# A nanobody against CheW

Our starting design is a nanobody that sits against the strands and nearby loops of the chemotaxis protein CheW from Rhodobacterales.

Target: MWQPWPAGRLPNGLNGNRQHKGMRMTKASRQSSSYEMVLIFRLSGEAFAISVSRVHEILDPIPVTEVPNATAFAPALVNVRGAIVPLIDIRQRLRMQPERPSNSTRLVVLELPVAGIPTRLAIMTDAVEEVAETDISALEPIPDLGSRWPEQYVSGVIRHGSDLAIFLDTENLFCPDPERAA

Starting binder: QVQLVESGGGLVQAGGSLRLSCAASRRYLSLLAVAWFRQAPGKEREFVAKISSSGGGTTYGDSVKGRFTISRDKGKNTVYLQMDSLKPEDTAVYYCAAGFSDSGLEYPGEPRYWGQGTQVTVSS

We number sequentially along each chain, without an antibody numbering scheme. All structures and binding effects here are computed; none of these binders has been made or tested.

In CDR3, binder F100 lies across target L39, I58 and V128 through V131, while S101 and S103 hydrogen-bond to target D60. Binder R112 and Y113 bond to the backbone of target E129 and V131. CDR1 covers target M37, V52 and V55 and forms a salt bridge with E133. Each mutant is compared with its parent, the best design so far.

## CDR1 and its neighbouring loops

We begin with L31→I and S54→H. Binder L31 rests against target V52 and V55, and S54, in CDR2, grazes target R81. Predicted binding is stronger, and this becomes the parent. I31 keeps both valine contacts, and the larger H54 leans against R81. Two like-charge pairings also disappear: binder K76 with target R81, and binder D102 with target D60. Any of these could contribute.

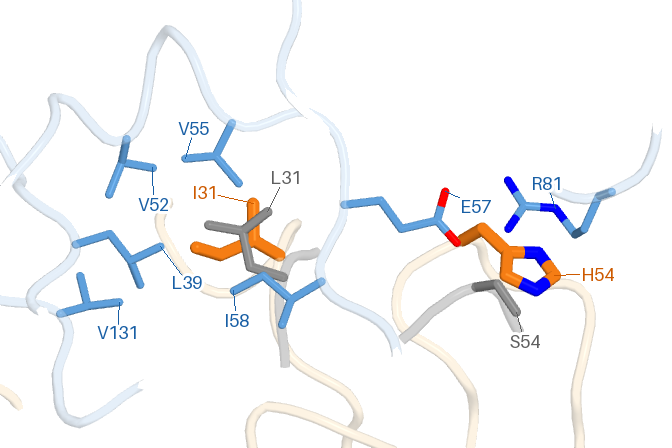
L31→I and S54→H near target V52, V55 and R81, with old side chains gray, new ones orange and target residues blue. Dashes in these pictures mark polar contacts in a single prediction; the text follows the consensus of the predictions, so the two can differ.

Next come R26→K and I31→W. Binder R26 touches target M37 and pairs with E133, while I31 sits on the valines. The modelled interface deteriorates sharply, so we keep the parent. W31 reaches additionally to target I58 and V131, but the binder moves, losing the salt bridge, the H54 contact and the serine bonds to D60. The indole is probably too bulky here.

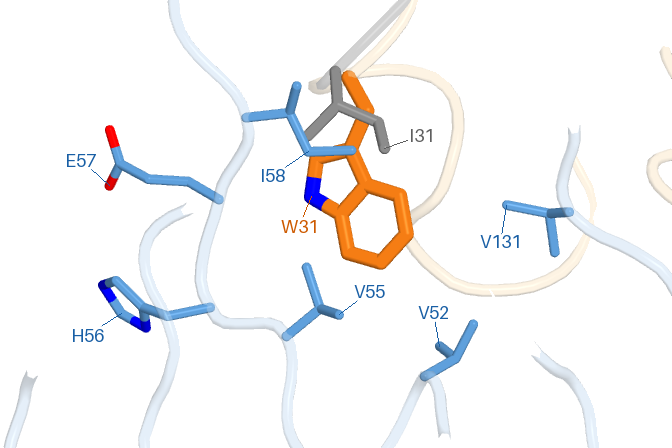
I31→W near target V52, V55, I58 and V131, with the old binder laid onto the new pose.

Now take A33→P in CDR1 and Y107→D in CDR3, where neither original residue steadily touches the target. This mutant outperforms its parent in silico and replaces it. The new residues make no steady contact either, but the binder resettles, adding hydrogen bonds from its F100 and S103 backbones to target R106 and D60, respectively. Proline may stiffen its loop, though the contacts cannot tell us which mutation matters.

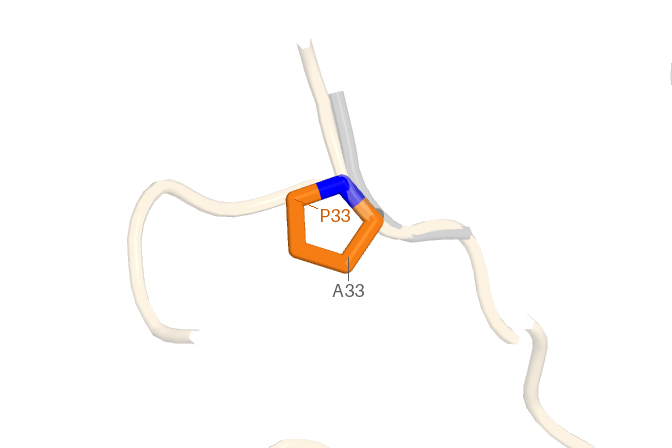
A33→P, with the old binder laid onto the new pose and no target residue close enough to draw.

## CDR3 against the strands

We pair R26→K with F100→L. Binder R26 holds the salt bridge to target E133, and the F100 ring spans target I58 and V128 through V131. Predicted affinity decreases steeply, and both mutations are dropped. K26 preserves the bridge, but L100 loses I58, V131 and the backbone bond to R106 as the binder slips. Leucine seems too small to cover this surface.

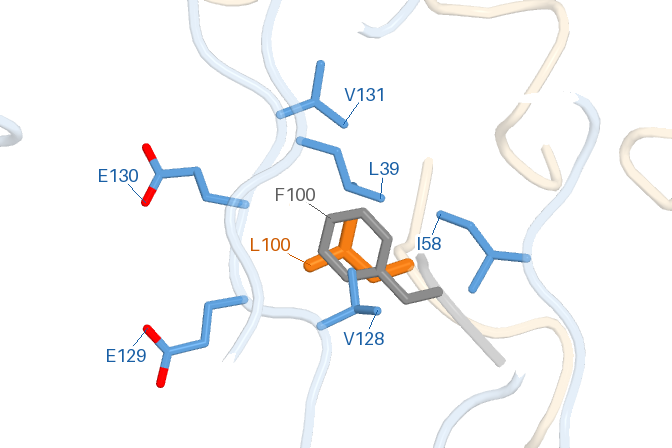
F100→L beside target L39, I58 and V128 through V131.

What about S53→Y with F100→T? Binder S53 only brushes target E57, while F100 covers the strands. Predicted binding is much weaker, and the parent stays. The nanobody docks differently: Y53 takes over target I58 and V128, bonding to the latter's backbone, and T100 makes just a backbone bond with V131. A ring supplied by CDR2 apparently cannot stand in for F100.

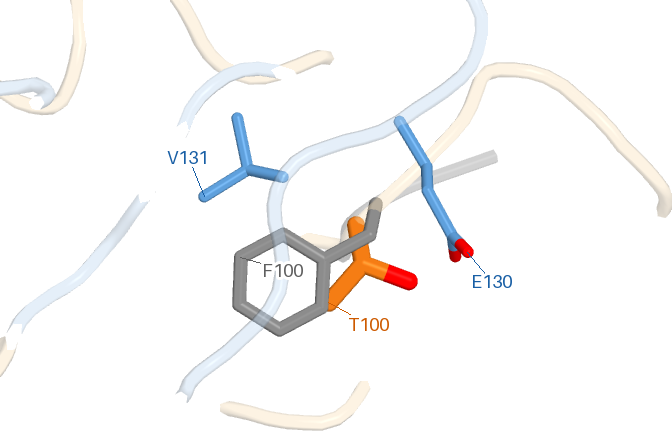
F100→T near target E130 and V131, with the old binder laid onto the new pose.

The following mutant combines H54→S, at the contact with target R81, and F100→L on the strands. It underperforms badly in silico and is set aside. S54 still touches R81, but L100 again gives up I58, V131 and the R106 bond, even as binder L32 picks up V131. That recurring loss points toward the missing ring.

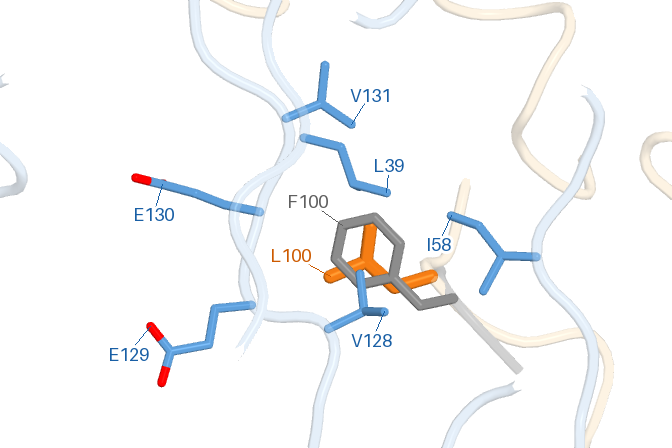
F100→L among target L39, I58, V128, E129, E130 and V131.

Then we have F100→H and S103→H, changing the ring on the strands and a serine bonded to target D60. The modelled interface deteriorates greatly, and neither is kept. In a different binding arrangement, H100 lies against target M37, V131 and E133, and H103 merely skims E130. A polar ring may suit the original site poorly, but losing the serine could also matter.

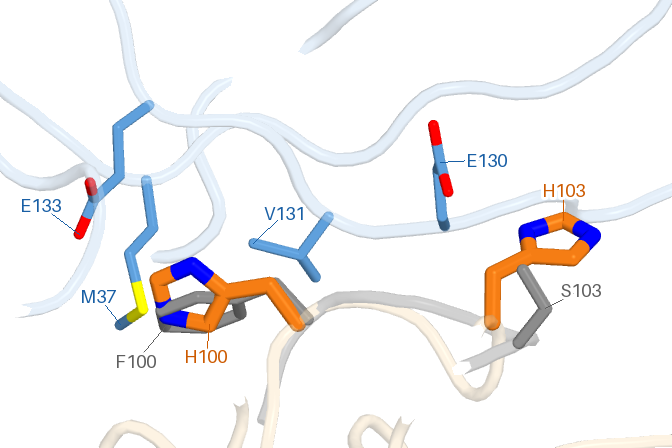
F100→H and S103→H near target M37, E130, V131 and E133, with the old binder laid onto the new pose.

## The valine patch and the exposed backbone

I31→N alone changes the binder residue resting on target V52 and V55. Predicted affinity decreases, so isoleucine stays. The nanobody adopts another orientation, with N31 touching target V131 and bonding to its backbone. The valine side chains offer an amide no hydrogen-bond partner, which likely explains the move.

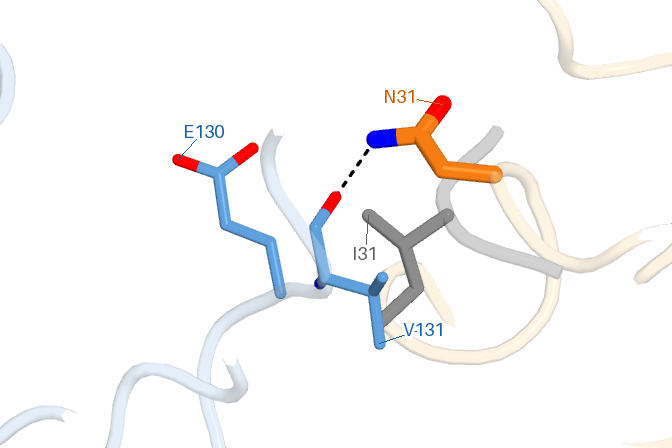
I31→N near target E130 and V131, with the old binder laid onto the new pose.

Consider D102→N with Y113→E. Binder D102 lightly contacts target I58, L59 and D60, while Y113 lies against V131 and bonds to its backbone. This mutant underperforms in silico and goes no further. N102 only grazes D60, E113 has no steady partner, and binder V2 loses V131 as the nanobody moves. Trading tyrosine for an acid near target E129 and E130 is a plausible cause.

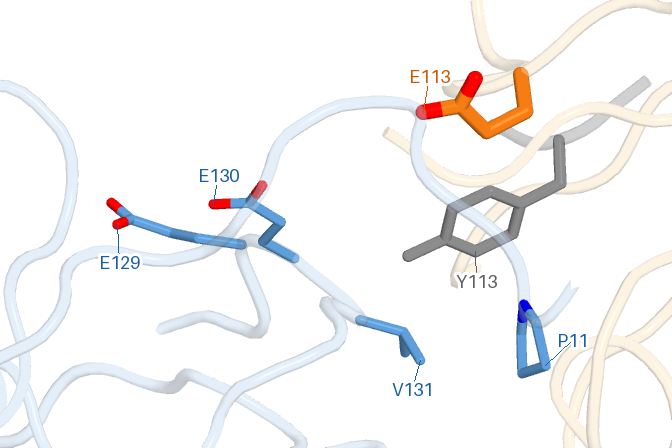
Y113→E with target P11, E129, E130 and V131.

## Around target D60

S101→V replaces a binder serine that hydrogen-bonds to target D60. The modelled interface improves, giving us a new parent. V101 nestles against target I58, L59, D60 and R106. The serine's bond goes, as do the backbone bonds from binder F100 and S103. Burying nonpolar surface here is probably worth more than those bonds, for which water competes.

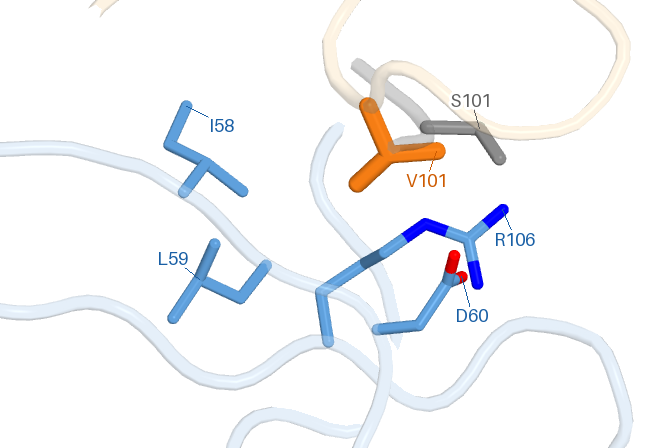
S101→V beside target I58, L59, D60 and R106.

## Across the CDR1 face and adjoining contacts

Here R26→K comes by itself, at the binder residue that touches target M37 and pairs with E133. Predicted binding is essentially unchanged, and we retain arginine. K26 keeps both M37 and the salt bridge, so either positive side chain seems to serve. This suggests that I31→W and F100→L drove the earlier losses, although those mutants had different parents.

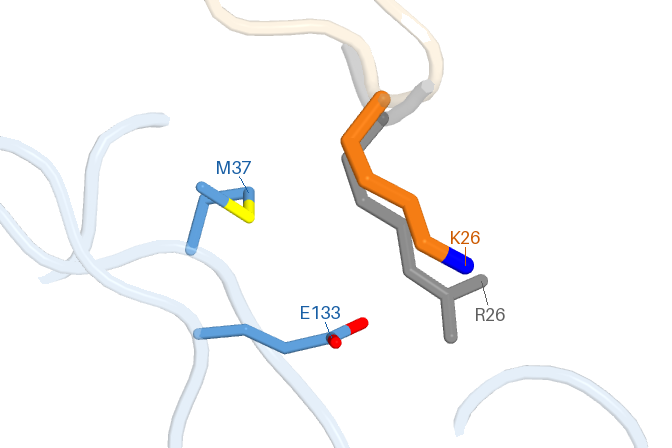
R26→K beside target M37 and E133.

With I31→T we return to the binder's contact with target V52 and V55. Predicted affinity decreases markedly, and the parent stands. T31 leaves both valines and just brushes V131, while the displaced binder loses R112's bonds to target E129 and E130. Threonine is branched like isoleucine, so this site appears to need nonpolar bulk as well as shape.

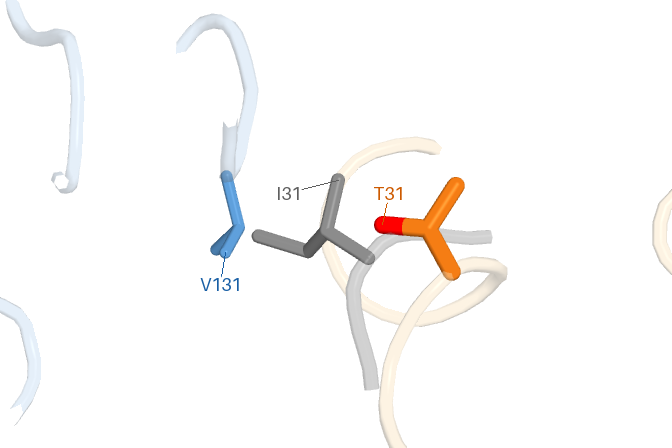
I31→T near target V131, with the old binder laid onto the new pose.

Now we combine Y28→F and V101→S. Binder Y28 covers target M37 and V131, and V101 contacts I58, L59, D60 and R106. Predicted binding is weaker, so neither carries forward. F28 keeps the same partners, though binder V2 loses V131. S101 restores the earlier hydrogen bonds at the cost of valine's packing. That reversal could explain the result, leaving the tyrosine hydroxyl's role unsettled.

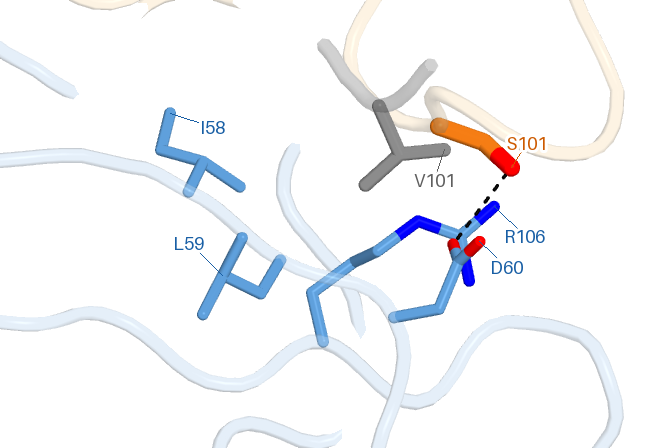
V101→S beside target I58, L59, D60 and R106.

Y28→R puts a charged chain in place of the binder ring on target M37 and V131. The modelled interface deteriorates, and tyrosine remains. R28 holds M37 but loses V131, and the binder moves. An aromatic face presumably bridges these nonpolar residues better.

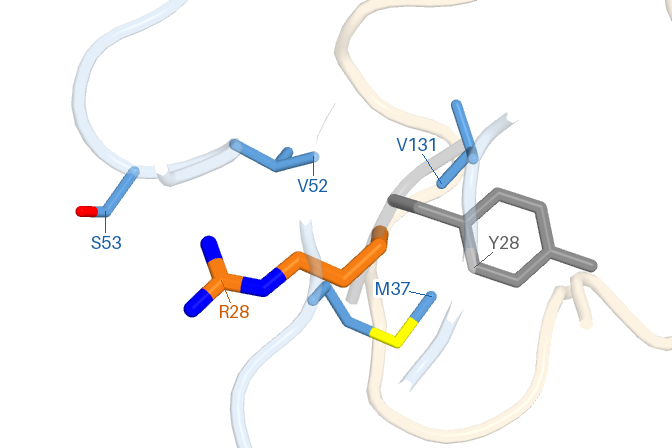
Y28→R near target M37, V52, S53 and V131.

P33→A and H54→S restore starting residues; binder P33 has no steady target contact, and H54 leans on target R81. The mutant underperforms in silico and is not adopted. A33 also lacks steady contact, and S54 only skims target E57 and R81, although binder F100 gains L39 and V131. Looser contact with R81 or a more flexible CDR1 could be responsible.

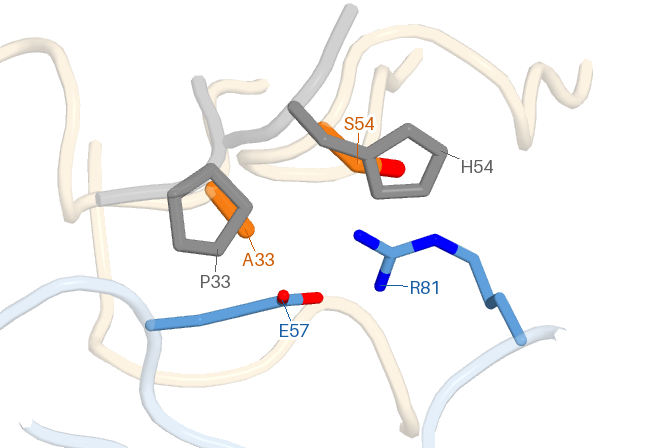
H54→S and P33→A, shown with target E57 and R81.

## What CheW asks of a binder

The best design carries L31→I, A33→P, S54→H, S101→V and Y107→D. Its predicted binding is far stronger than the starting design's, and its interface is modelled with confidence.

Final binder: QVQLVESGGGLVQAGGSLRLSCAASRRYLSILPVAWFRQAPGKEREFVAKISSHGGGTTYGDSVKGRFTISRDKGKNTVYLQMDSLKPEDTAVYYCAAGFVDSGLEDPGEPRYWGQGTQVTVSS

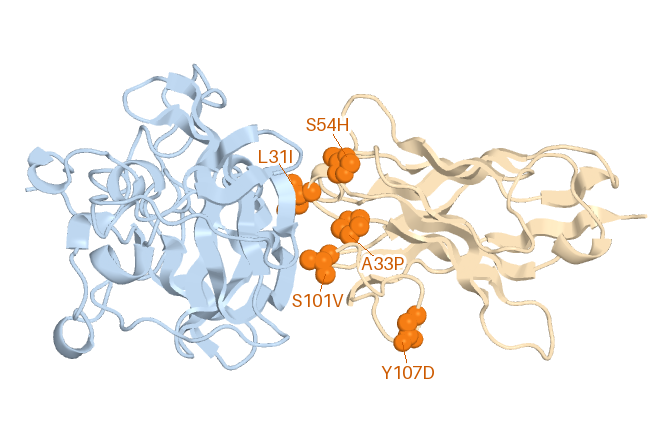
The final complex, with the target pale blue, the binder pale orange and side chains that differ from the start as orange spheres.

The predictions favor a nonpolar core: phenylalanine at binder position 100 over target I58 and V128 through E130, valine at 101 against I58 and L59, a medium aliphatic residue at 31 on V52 and V55, and an aromatic at 28 across M37 and V131.

Around it, they favor arginine or lysine at binder position 26 for target E133, and keeping the bonds from binder S103, R112 and Y113 to target D60, E129 and V131. Binder H54, P33 and D107 accompany predicted gains, but none was changed alone.

They argue against polar or oversized residues at 31, smaller or more polar ones at 100, arginine at 28 and probably an acid at 113, and against trading well-fitted nonpolar contacts for extra hydrogen bonds.